# Fitting a nanobody to the helix and loops of YtxJ

How does one binder cover an oily helix face and also satisfy the polar loops beside it? Nonpolar side chains favor burial, while backbone groups and charges need partners if they are to give up water. That is the problem posed by this site on YtxJ, a bacillithiol system redox-active protein from an Acidobacteriaceae bacterium.

Target sequence, possibly one domain of the protein: MFRWGRTEAQNVPELTTVQDYEALLSRDLAIVFKHSPACVGSWLAHATVSQFLKSQPETAVYLVCVRRHRDLSRHIADHTGVQHASPQVLVFRKGQVVKTASHDQITPELLASVRESV

Starting nanobody: QVQLQESGGGLVQAGDSLRLSCAASGRVFSFLLVGWFRQAPGKEREFVAASIRETIYADSVKGRFTISRNNAKNTVYLQMNSLKPEDTAVYYCVAASPTSLTPYSSGGYEFYWGQGTQVTVSS

Modelled complex:
Amino acid sequence: MFRWGRTEAQNVPELTTVQDYEALLSRDLAIVFKHSPACVGSWLAHATVSQFLKSQPETAVYLVCVRRHRDLSRHIADHTGVQHASPQVLVFRKGQVVKTASHDQITPELLASVRESV
Amino acid sequence: QVQLQESGGGLVQAGDSLRLSCAASGRVFSFLLVGWFRQAPGKEREFVAASIRETIYADSVKGRFTISRNNAKNTVYLQMNSLKPEDTAVYYCVAASPTSLTPYSSGGYEFYWGQGTQVTVSS
């Protein structure tokens, strides 16, 4: 049985350009979340990512709207070699993808583990 | 099978309030997500609000819309205050539950949609 919260989830800031995506790759740790606003499953993943960001507010976590910014979403797939999915999380360390998860694999446990992978 | 039925839409003027209802029937109401999407003419369907473990709102409706639920009635509500012409759309209730038998969802979830209720906000 699930408990329904009444607290508002934290917004995930959005990436909109290739230049901003490339700047993000200079960070020691960055998380890119591909999101489709028209997909209910993507909003389930958004809730998980938002909860993580609320608990770890210093982590660089950014959202890409795959519908509004299709070229950026495609660029990320081409650059990383990670097949596009939505919802999808890509975890970068020093510009290299070290973890990915799609759909129901985007879990609180996966996100909590991002600081342990090094 | 779960059925969702929206009600409470209508024609109002800018600045007015409306309360949408979504009644669920069928299975016991234990969804991972209940929420609202809307679709204006000529636009793609867009997210409005959802109640999961936390409540999430689209930026365009934050502070104006409130999602809530009455578990005893298996009903989800969307309170819409300070309505604007931009809020004109068909509003759809949606619910998500874990699938056990069907590959209907890309994330191991089954999604249920209502038929929609029209909200029209005149300027």
């Amino acid at each position: 049985m699930f408990r329904w919260g009444r607290t508002e989830a934290q917004n995930v800031p959005e990436l909109t350009t290739v230049q901003d995506y490339e700047a993000l790759l200079s960070r020691d740790l960055a998380i890119v979340f591909k999101h489709s606003p028209a997909c209910v499953g993507s909003w389930l993943a958004h809730a998980t990512v938002s909860q993580f960001l609320k608990s770890q507010p210093e982590t660089a976590v950014y959202l890409v709207c795959v519908r509004r910014h299709r070229d950026l979403s495609r660029h990320i797939a081409d650059h990383t070699g990670v097949q596009h999915a939505s919802p999808q999380v890509l975890v970068f360390r020093k510009g290299q993808v070290v973890k990915t998860a799609s759909h129901d694999q985007i879990t609180p446990e996966l996100l909590a583990s991002v600081r342990e992978s090094v | 099978q779960v059925q969702l039925q929206e009600s409470g839409g209508g024609l109002v003027q800018a600045g007015d309030s409306l309360r949408l209802s979504c009644a669920a029937s069928g299975r016991v109401f234990s969804f991972l997500l209940v929420g609202w999407f809307r679709q204006a003419p000529g636009k793609e369907r867009e997210f409005v609000a959802a109640s999961i473990r936390e409540t999430i709102y689209a930026d365009s409706v934050k502070g104006r819309f409130t999602i809530s639920r009455n578990n005893a009635k298996n009903t989800v509500y969307l309170q819409m205050n300070s309505l604007k012409p931009e809020d004109t759309a068909v509003y759809y209730c949606v619910a998500a539950s874990p699938t056990s038998l069907t590959p209907y969802s890309s994330g191991g979830y089954e999604f249920y949609w209502g038929q929609g209720t029209q909200v029209t906000v005149s300027s």

Numbering runs sequentially along each chain, not by an antibody scheme. The target presents Val40, Trp43, Leu44 and Ala47 on a helix, with an N-terminal loop and a loop bearing Asp104 nearby. Every structure and outcome here is computed, and none has experimental confirmation. Each round is compared with the best design so far, called the reference.

## CDR1 and CDR2 along the helix and N-terminal loop

Round 1. Does Leu32 to Tyr, in CDR1, undermine what the starting design does well?

Result: Yes, predicted binding falls sharply. The binder's Leu32 only grazes target Leu44, yet with tyrosine no reliable complex is modelled. A broad, rigid ring may be hard to accommodate here.

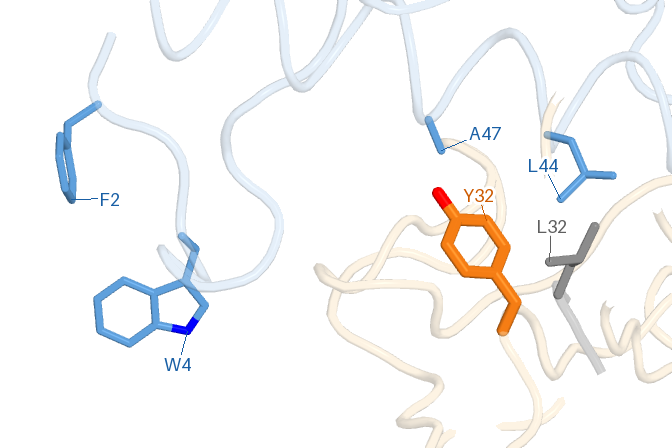
Leu32 to Tyr near target Trp4, Leu44 and Ala47, with the old side chain gray, the new one orange and target residues blue. Throughout, dashed lines are the polar contacts of just the one model drawn; only those that persist from model to model count as bonds in the text.

Round 2. If CDR2 carried Thr55 to Ile, would binding get stronger?

Result: Yes, it is predicted to strengthen. Threonine hydrogen-bonds to the backbone of target Gly5, whereas isoleucine rests against that residue. Both keep the backbone-to-backbone hydrogen bonds with target Thr7 and Ala9. Isoleucine retains the branched shape, and its extra nonpolar surface seems worth more than the hydroxyl. This design becomes the reference.

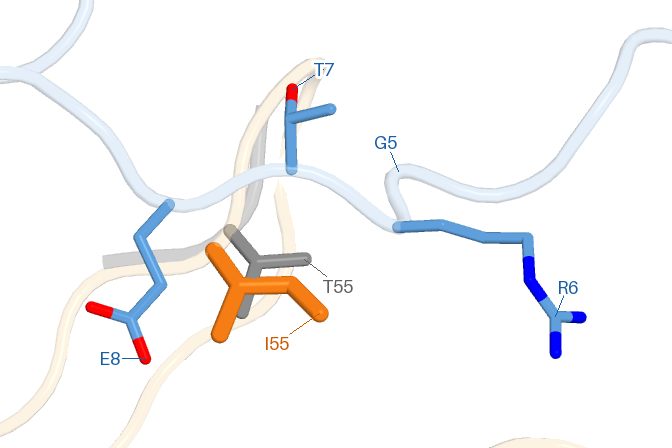
Thr55 to Ile beside target Gly5, Arg6, Thr7 and Glu8.

Round 3. Does Arg53 to Leu, also in CDR2, tend to improve or spoil binding?

Result: It tends to spoil predicted binding. The binder's Arg53 has no consistent target contact, and the leucine variant has no dependable placement, so contacts do not explain the loss.

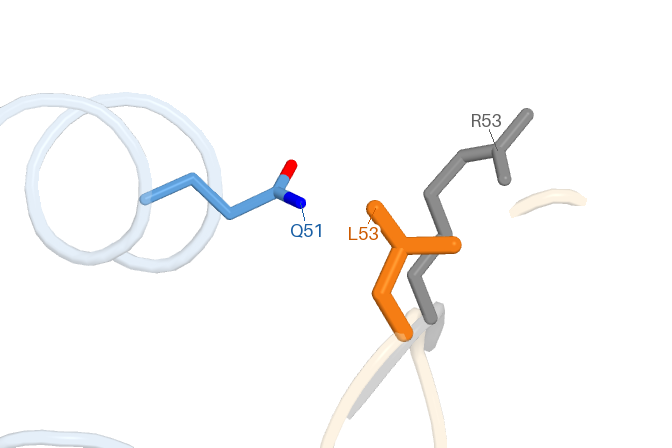
Arg53 to Leu near target Gln51.

Round 4. Does Tyr57 to Trp, at the end of CDR2, raise, lower or preserve binding?

Result: It lowers predicted binding greatly. Tyrosine lies against target Glu8, but with tryptophan the model cannot settle on a complex. The larger double ring may crowd the target's loop.

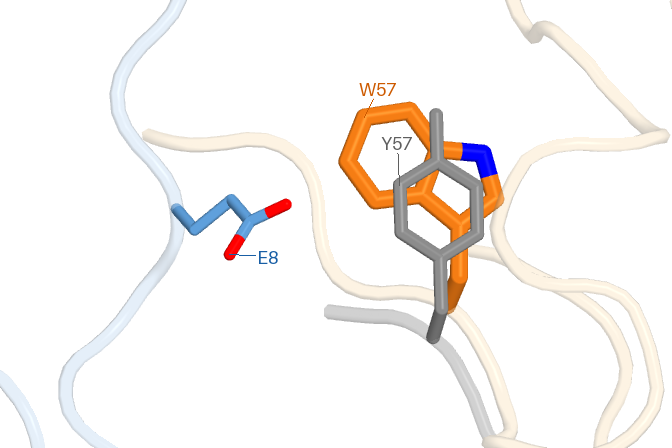
Tyr57 to Trp beside target Glu8.

Round 5. Assuming the Leu32 to Lys variant were built, would it beat the reference?

Result: Probably not; they are predicted to be about even. Like leucine, lysine just brushes target Leu44. Elsewhere, binder Leu33 loses its contact with target Trp43, and binder Tyr109 its contact with target Asp104. A flexible chain can probably turn its charge toward water, making it easier to house than tyrosine. The reference stays.

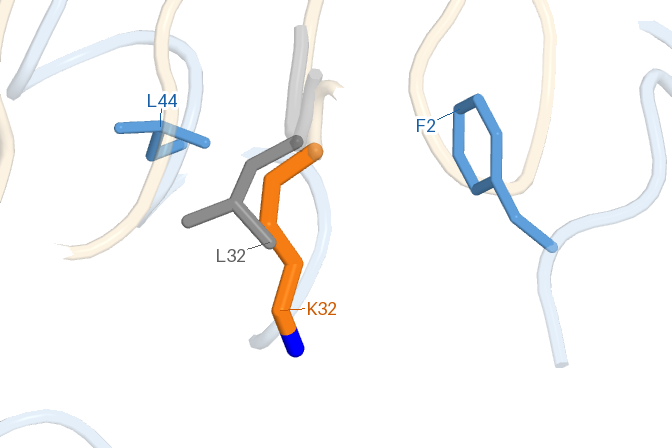
Leu32 to Lys near target Phe2 and Leu44.

## CDR3 and CDR1 around target Asp104, Val40 and Leu44

Round 6. Should we prioritize Gly107 to Arg, in CDR3?

Result: There is no particular reason to; predicted binding is essentially unchanged. Glycine barely reaches target Asp104, while arginine leans on target His103 and hydrogen-bonds to it. Perhaps an exposed bond gains little over one to water, especially when a long side chain must be held still.

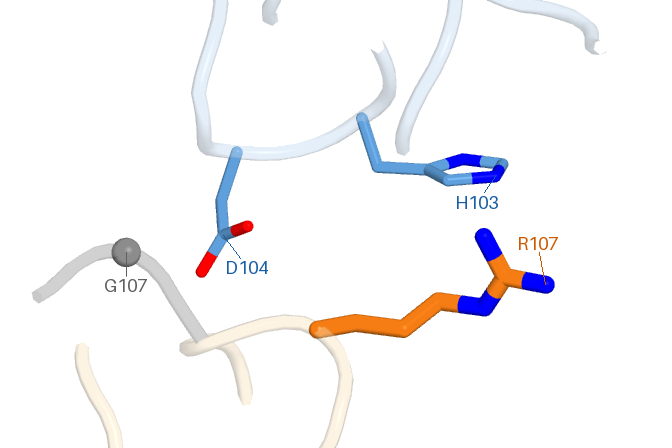
Gly107 to Arg near target His103 and Asp104, with the old binder overlaid on the new pose.

Round 7. Does Leu33 to Lys, in CDR1, undermine what the reference does well?

Result: Yes, severely, according to the prediction. The binder's Leu33 nestles against target Val40, Trp43 and Leu44, and the lysine variant yields no trustworthy complex. Unlike its neighbor at 32, this position faces squarely onto the nonpolar patch, where burying a charge is likely to be costly.

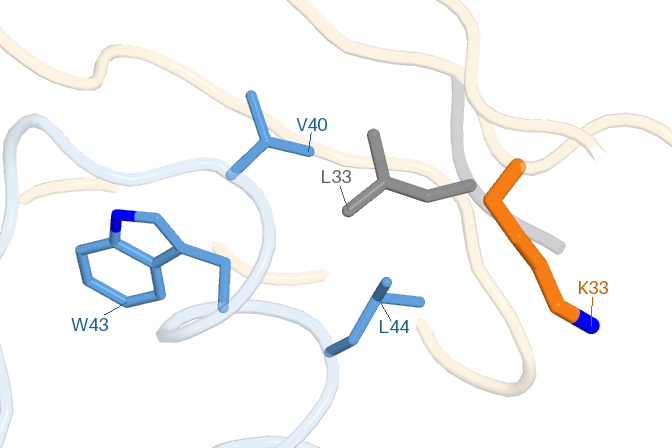
Leu33 to Lys by target Val40, Trp43 and Leu44, with the variant overlaid on the reference pose.

Round 8. If the binder carried Leu33 to Val, would binding get stronger?

Result: No, it is expected to weaken greatly. Leucine's contacts with target Val40, Trp43 and Leu44 give way to an uncertain placement. Valine is nonpolar too, but it is shorter and branches closer to the backbone, so reach and shape appear to matter as well.

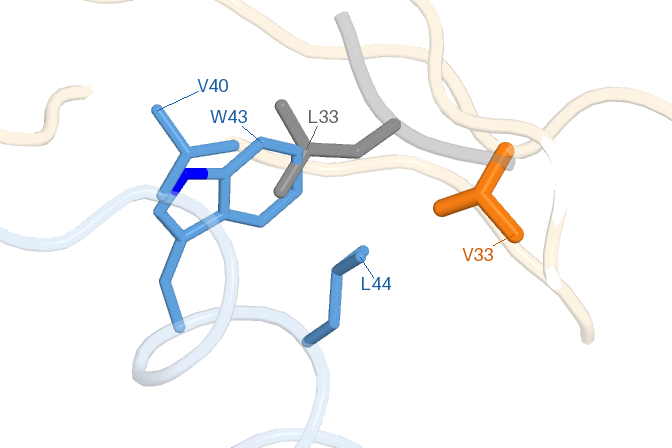
Leu33 to Val by target Val40, Trp43 and Leu44.

Round 9. Do Gly107 to Asn and Tyr109 to Asn, made together in CDR3, tend to improve or spoil binding?

Result: They spoil predicted binding badly. In the reference, Gly107 skims target Asp104, and Tyr109 lies against both target Leu44 and Asp104. The double variant has no reliable pose. Losing the ring is a plausible cause, but this round cannot separate the mutations.

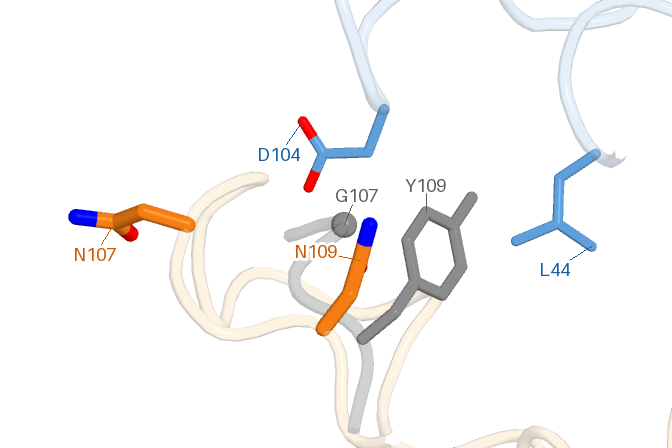
Gly107 to Asn and Tyr109 to Asn near target Leu44 and Asp104.

Round 10. Does Tyr109 to Leu alone raise, lower or preserve binding?

Result: It lowers predicted binding steeply, leaving no convincing complex. Tyrosine's long ring and polar tip seem suited to spanning the target's oily Leu44 and charged Asp104. Leucine offers nonpolar surface but lacks that reach, flat face and hydroxyl.

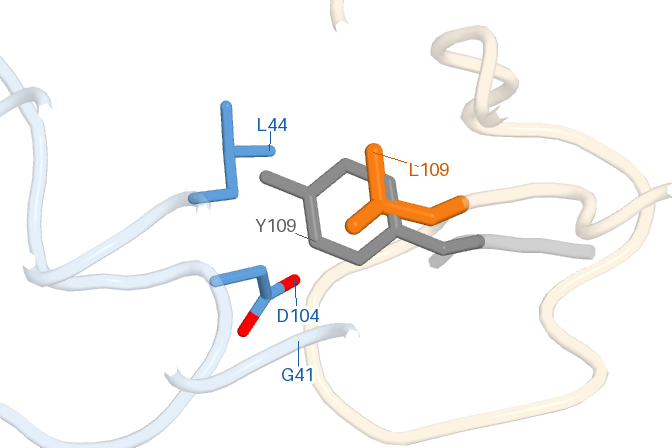
Tyr109 to Leu near target Gly41, Leu44 and Asp104.

Round 11. Would a variant with Phe111 to His, in CDR3, beat the reference?

Result: Probably not; it is predicted to fall short. Phenylalanine covers target Val40 and Leu44, while the histidine variant cannot be placed with confidence. A smaller, more polar ring is probably a poor match for these hydrocarbon side chains.

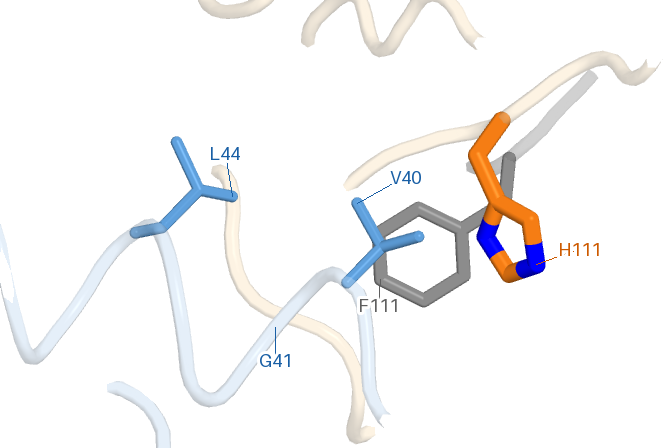
Phe111 to His by target Val40, Gly41 and Leu44.

## CDR2 beside target Trp43 and Glu8, with the rim of CDR3

Round 12. Should we prioritize Ile56 to Phe, in CDR2?

Result: Yes; predicted binding rises. Isoleucine contacts target Ala9, Trp43 and His46. Phenylalanine keeps these and adds target Ala47, while binder Ile52 gains contact with target Trp43. The ring appears to fill the space between loop and helix more fully, with aromatic neighbors to lean on. The reference now carries Ile55 and Phe56.

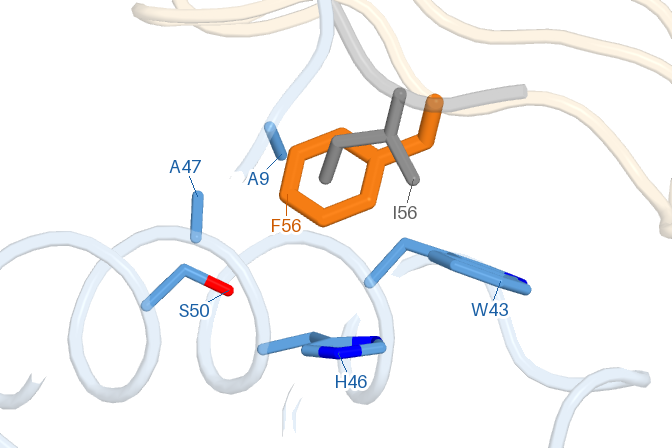
Ile56 to Phe among target Ala9, Trp43, His46 and Ala47.

Round 13. Does Phe56 to Leu undermine what this reference does well?

Result: Yes, and the predicted loss is large. Leucine holds on to target Ala9 and Trp43 but no longer reaches His46 or Ala47. Binder Ile52 also loses target Trp43 and Leu44, although binder Phe111 picks up Leu44. With both isoleucine and leucine trailing phenylalanine, this space seems to favor a larger, flatter side chain.

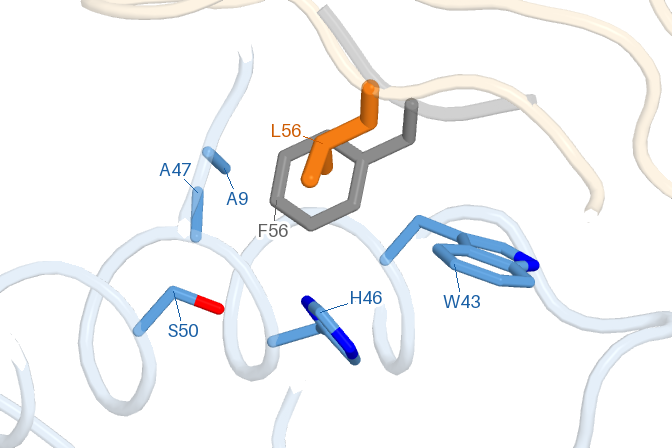
Phe56 to Leu among target Ala9, Trp43, His46 and Ala47.

Round 14. If the binder carried Tyr57 to Leu in CDR2 and Ser106 to Glu in CDR3, would binding get stronger?

Result: Yes, the model expects it to. Leucine only grazes target Glu8, where tyrosine sat against it, and neither serine nor glutamate at 106 makes a lasting target contact. The contacts do not explain the gain, and neither mutation can take sole credit. Both join the reference.

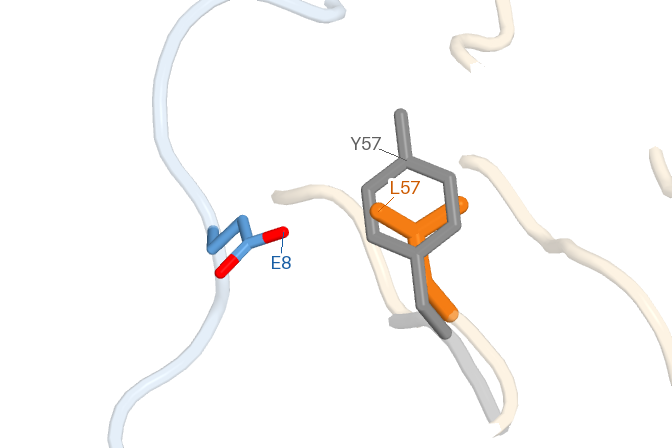
Tyr57 to Leu beside target Glu8.

Round 15. Do Leu57 to Glu and Glu106 to Asn together tend to improve or spoil binding?

Result: They spoil it greatly in the prediction. Position 57 loses its light touch on target Glu8, and Asn106 barely meets target Asp104. CDR2 also loosens: its Ile52 leaves target Trp43, its Glu54 loses a hydrogen bond to target Gln51, and its Ile55 loses the backbone bond to target Ala9. Repulsion between binder Glu57 and target Glu8 could be responsible, though neither mutation is tested alone.

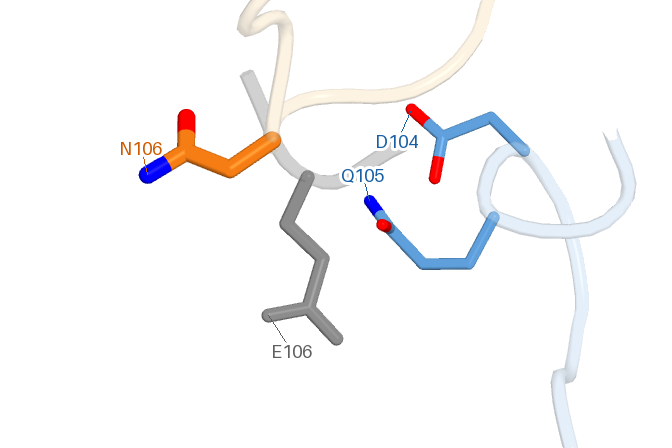
Glu106 to Asn near target Asp104 and Gln105.

## The helix face and its flanking loops

Round 16. Does Leu33 to Asn raise, lower or preserve binding?

Result: It lowers predicted binding drastically. The binder's Leu33 now sits on target Val40 and Leu44, and with asparagine no credible pose emerges. An amide would find few partners on those side chains. Together with lysine and valine, this suggests that the position needs both leucine's shape and its nonpolar character.

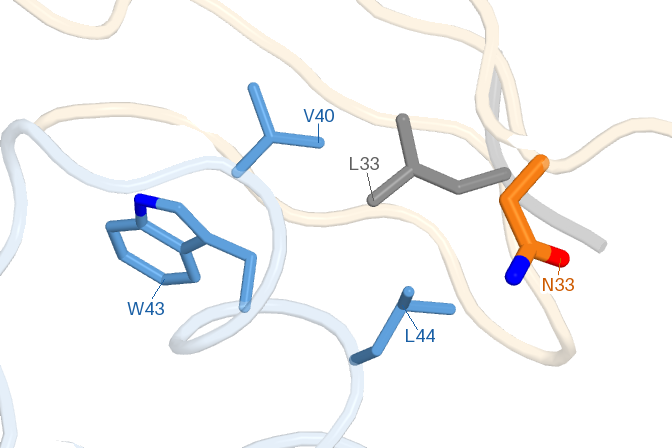
Leu33 to Asn by target Val40, Trp43 and Leu44, with the variant overlaid on the reference pose.

Round 17. Would a variant with Gly107 to Leu beat the reference?

Result: Probably not; the prediction has them roughly level. Glycine's faint contact with target Asp104 goes, and leucine finds no steady partner. Binder Arg53 gains a backbone-to-backbone hydrogen bond with target Gly5, and binder Glu106 meets target His103, without net benefit. Since arginine is also tolerated, position 107 probably has room to spare. Glycine stays.

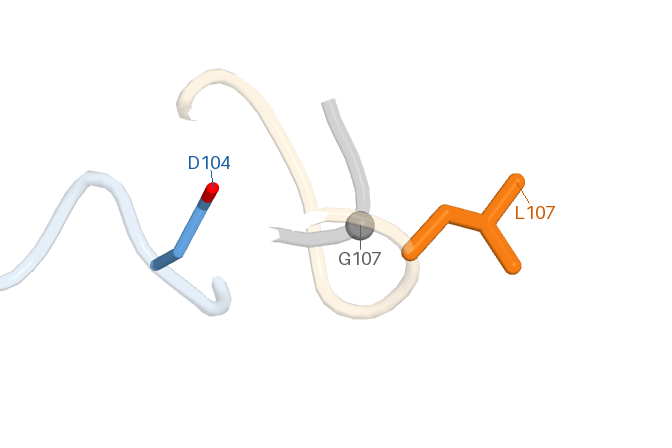
Gly107 to Leu near target Asp104.

Round 18. Should we prioritize Ile55 to Thr combined with Tyr109 to Leu?

Result: No; predicted binding falls a long way. In the reference, Ile55 lies along target Gly5, Arg6 and Glu8 with backbone bonds to Thr7 and Ala9, while Tyr109 spans target Leu44 and Asp104. The double variant gives no dependable complex. Both new residues are the less favored choices in earlier rounds, so both may contribute.

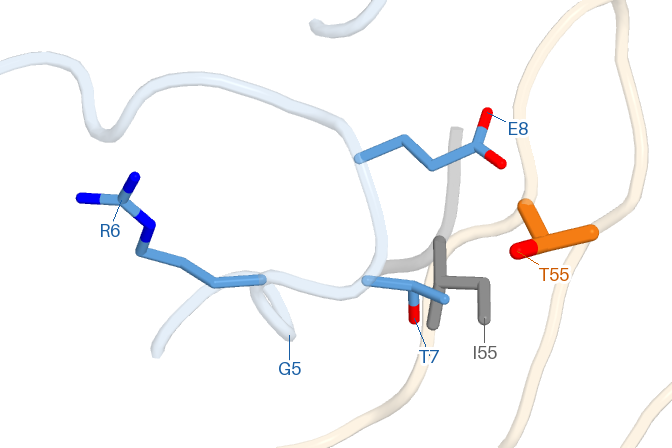
Ile55 to Thr beside target Gly5, Arg6, Thr7 and Glu8.

## What the site asks of a binder

The best design comes from round 14 and carries Thr55 to Ile, Ile56 to Phe, Tyr57 to Leu and Ser106 to Glu. Its predicted binding is far better than the starting design's, though the modelled interface is only moderately confident.

Final nanobody: QVQLQESGGGLVQAGDSLRLSCAASGRVFSFLLVGWFRQAPGKEREFVAASIREIFLADSVKGRFTISRNNAKNTVYLQMNSLKPEDTAVYYCVAASPTSLTPYSEGGYEFYWGQGTQVTVSS

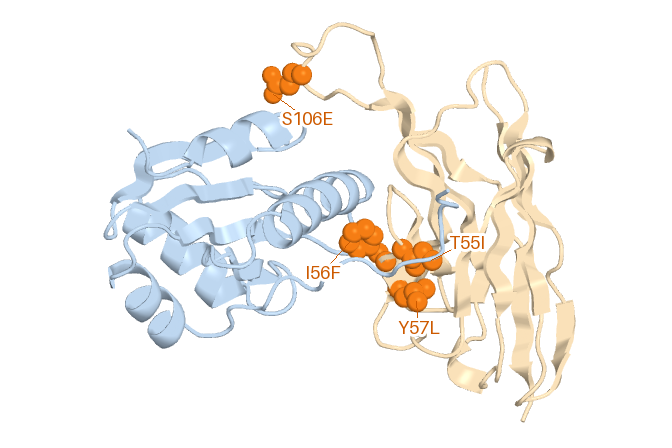
The final complex, with the target pale blue, the binder pale orange and side chains that differ from the start as orange spheres.

The predictions favor closely fitted nonpolar cover for the target helix: binder Leu33 and Phe111 over target Val40, Tyr109 between target Leu44 and Asp104, and Phe56 against target Trp43, His46 and Ala47. Along the N-terminal loop, they favor isoleucine over threonine at binder position 55, with the backbone hydrogen bonds retained.

Other contacts appear in the final model but are untested by mutation. Binder Phe37, Phe47, Ile52, Val94 and Trp113 add to the helix cover, while binder Glu44 and Glu54 form salt bridges with target Arg67 and Lys54, respectively.

At the edges, the predictions favor binder Leu57 and Glu106 as a pair, prefer arginine to leucine at 53, and are indifferent among glycine, arginine and leucine at 107. They argue against tyrosine at 32, tryptophan at 57 and, less certainly, an acid next to target Glu8. Above all, they disfavor smaller or more polar side chains at binder positions 33, 56, 109 and 111.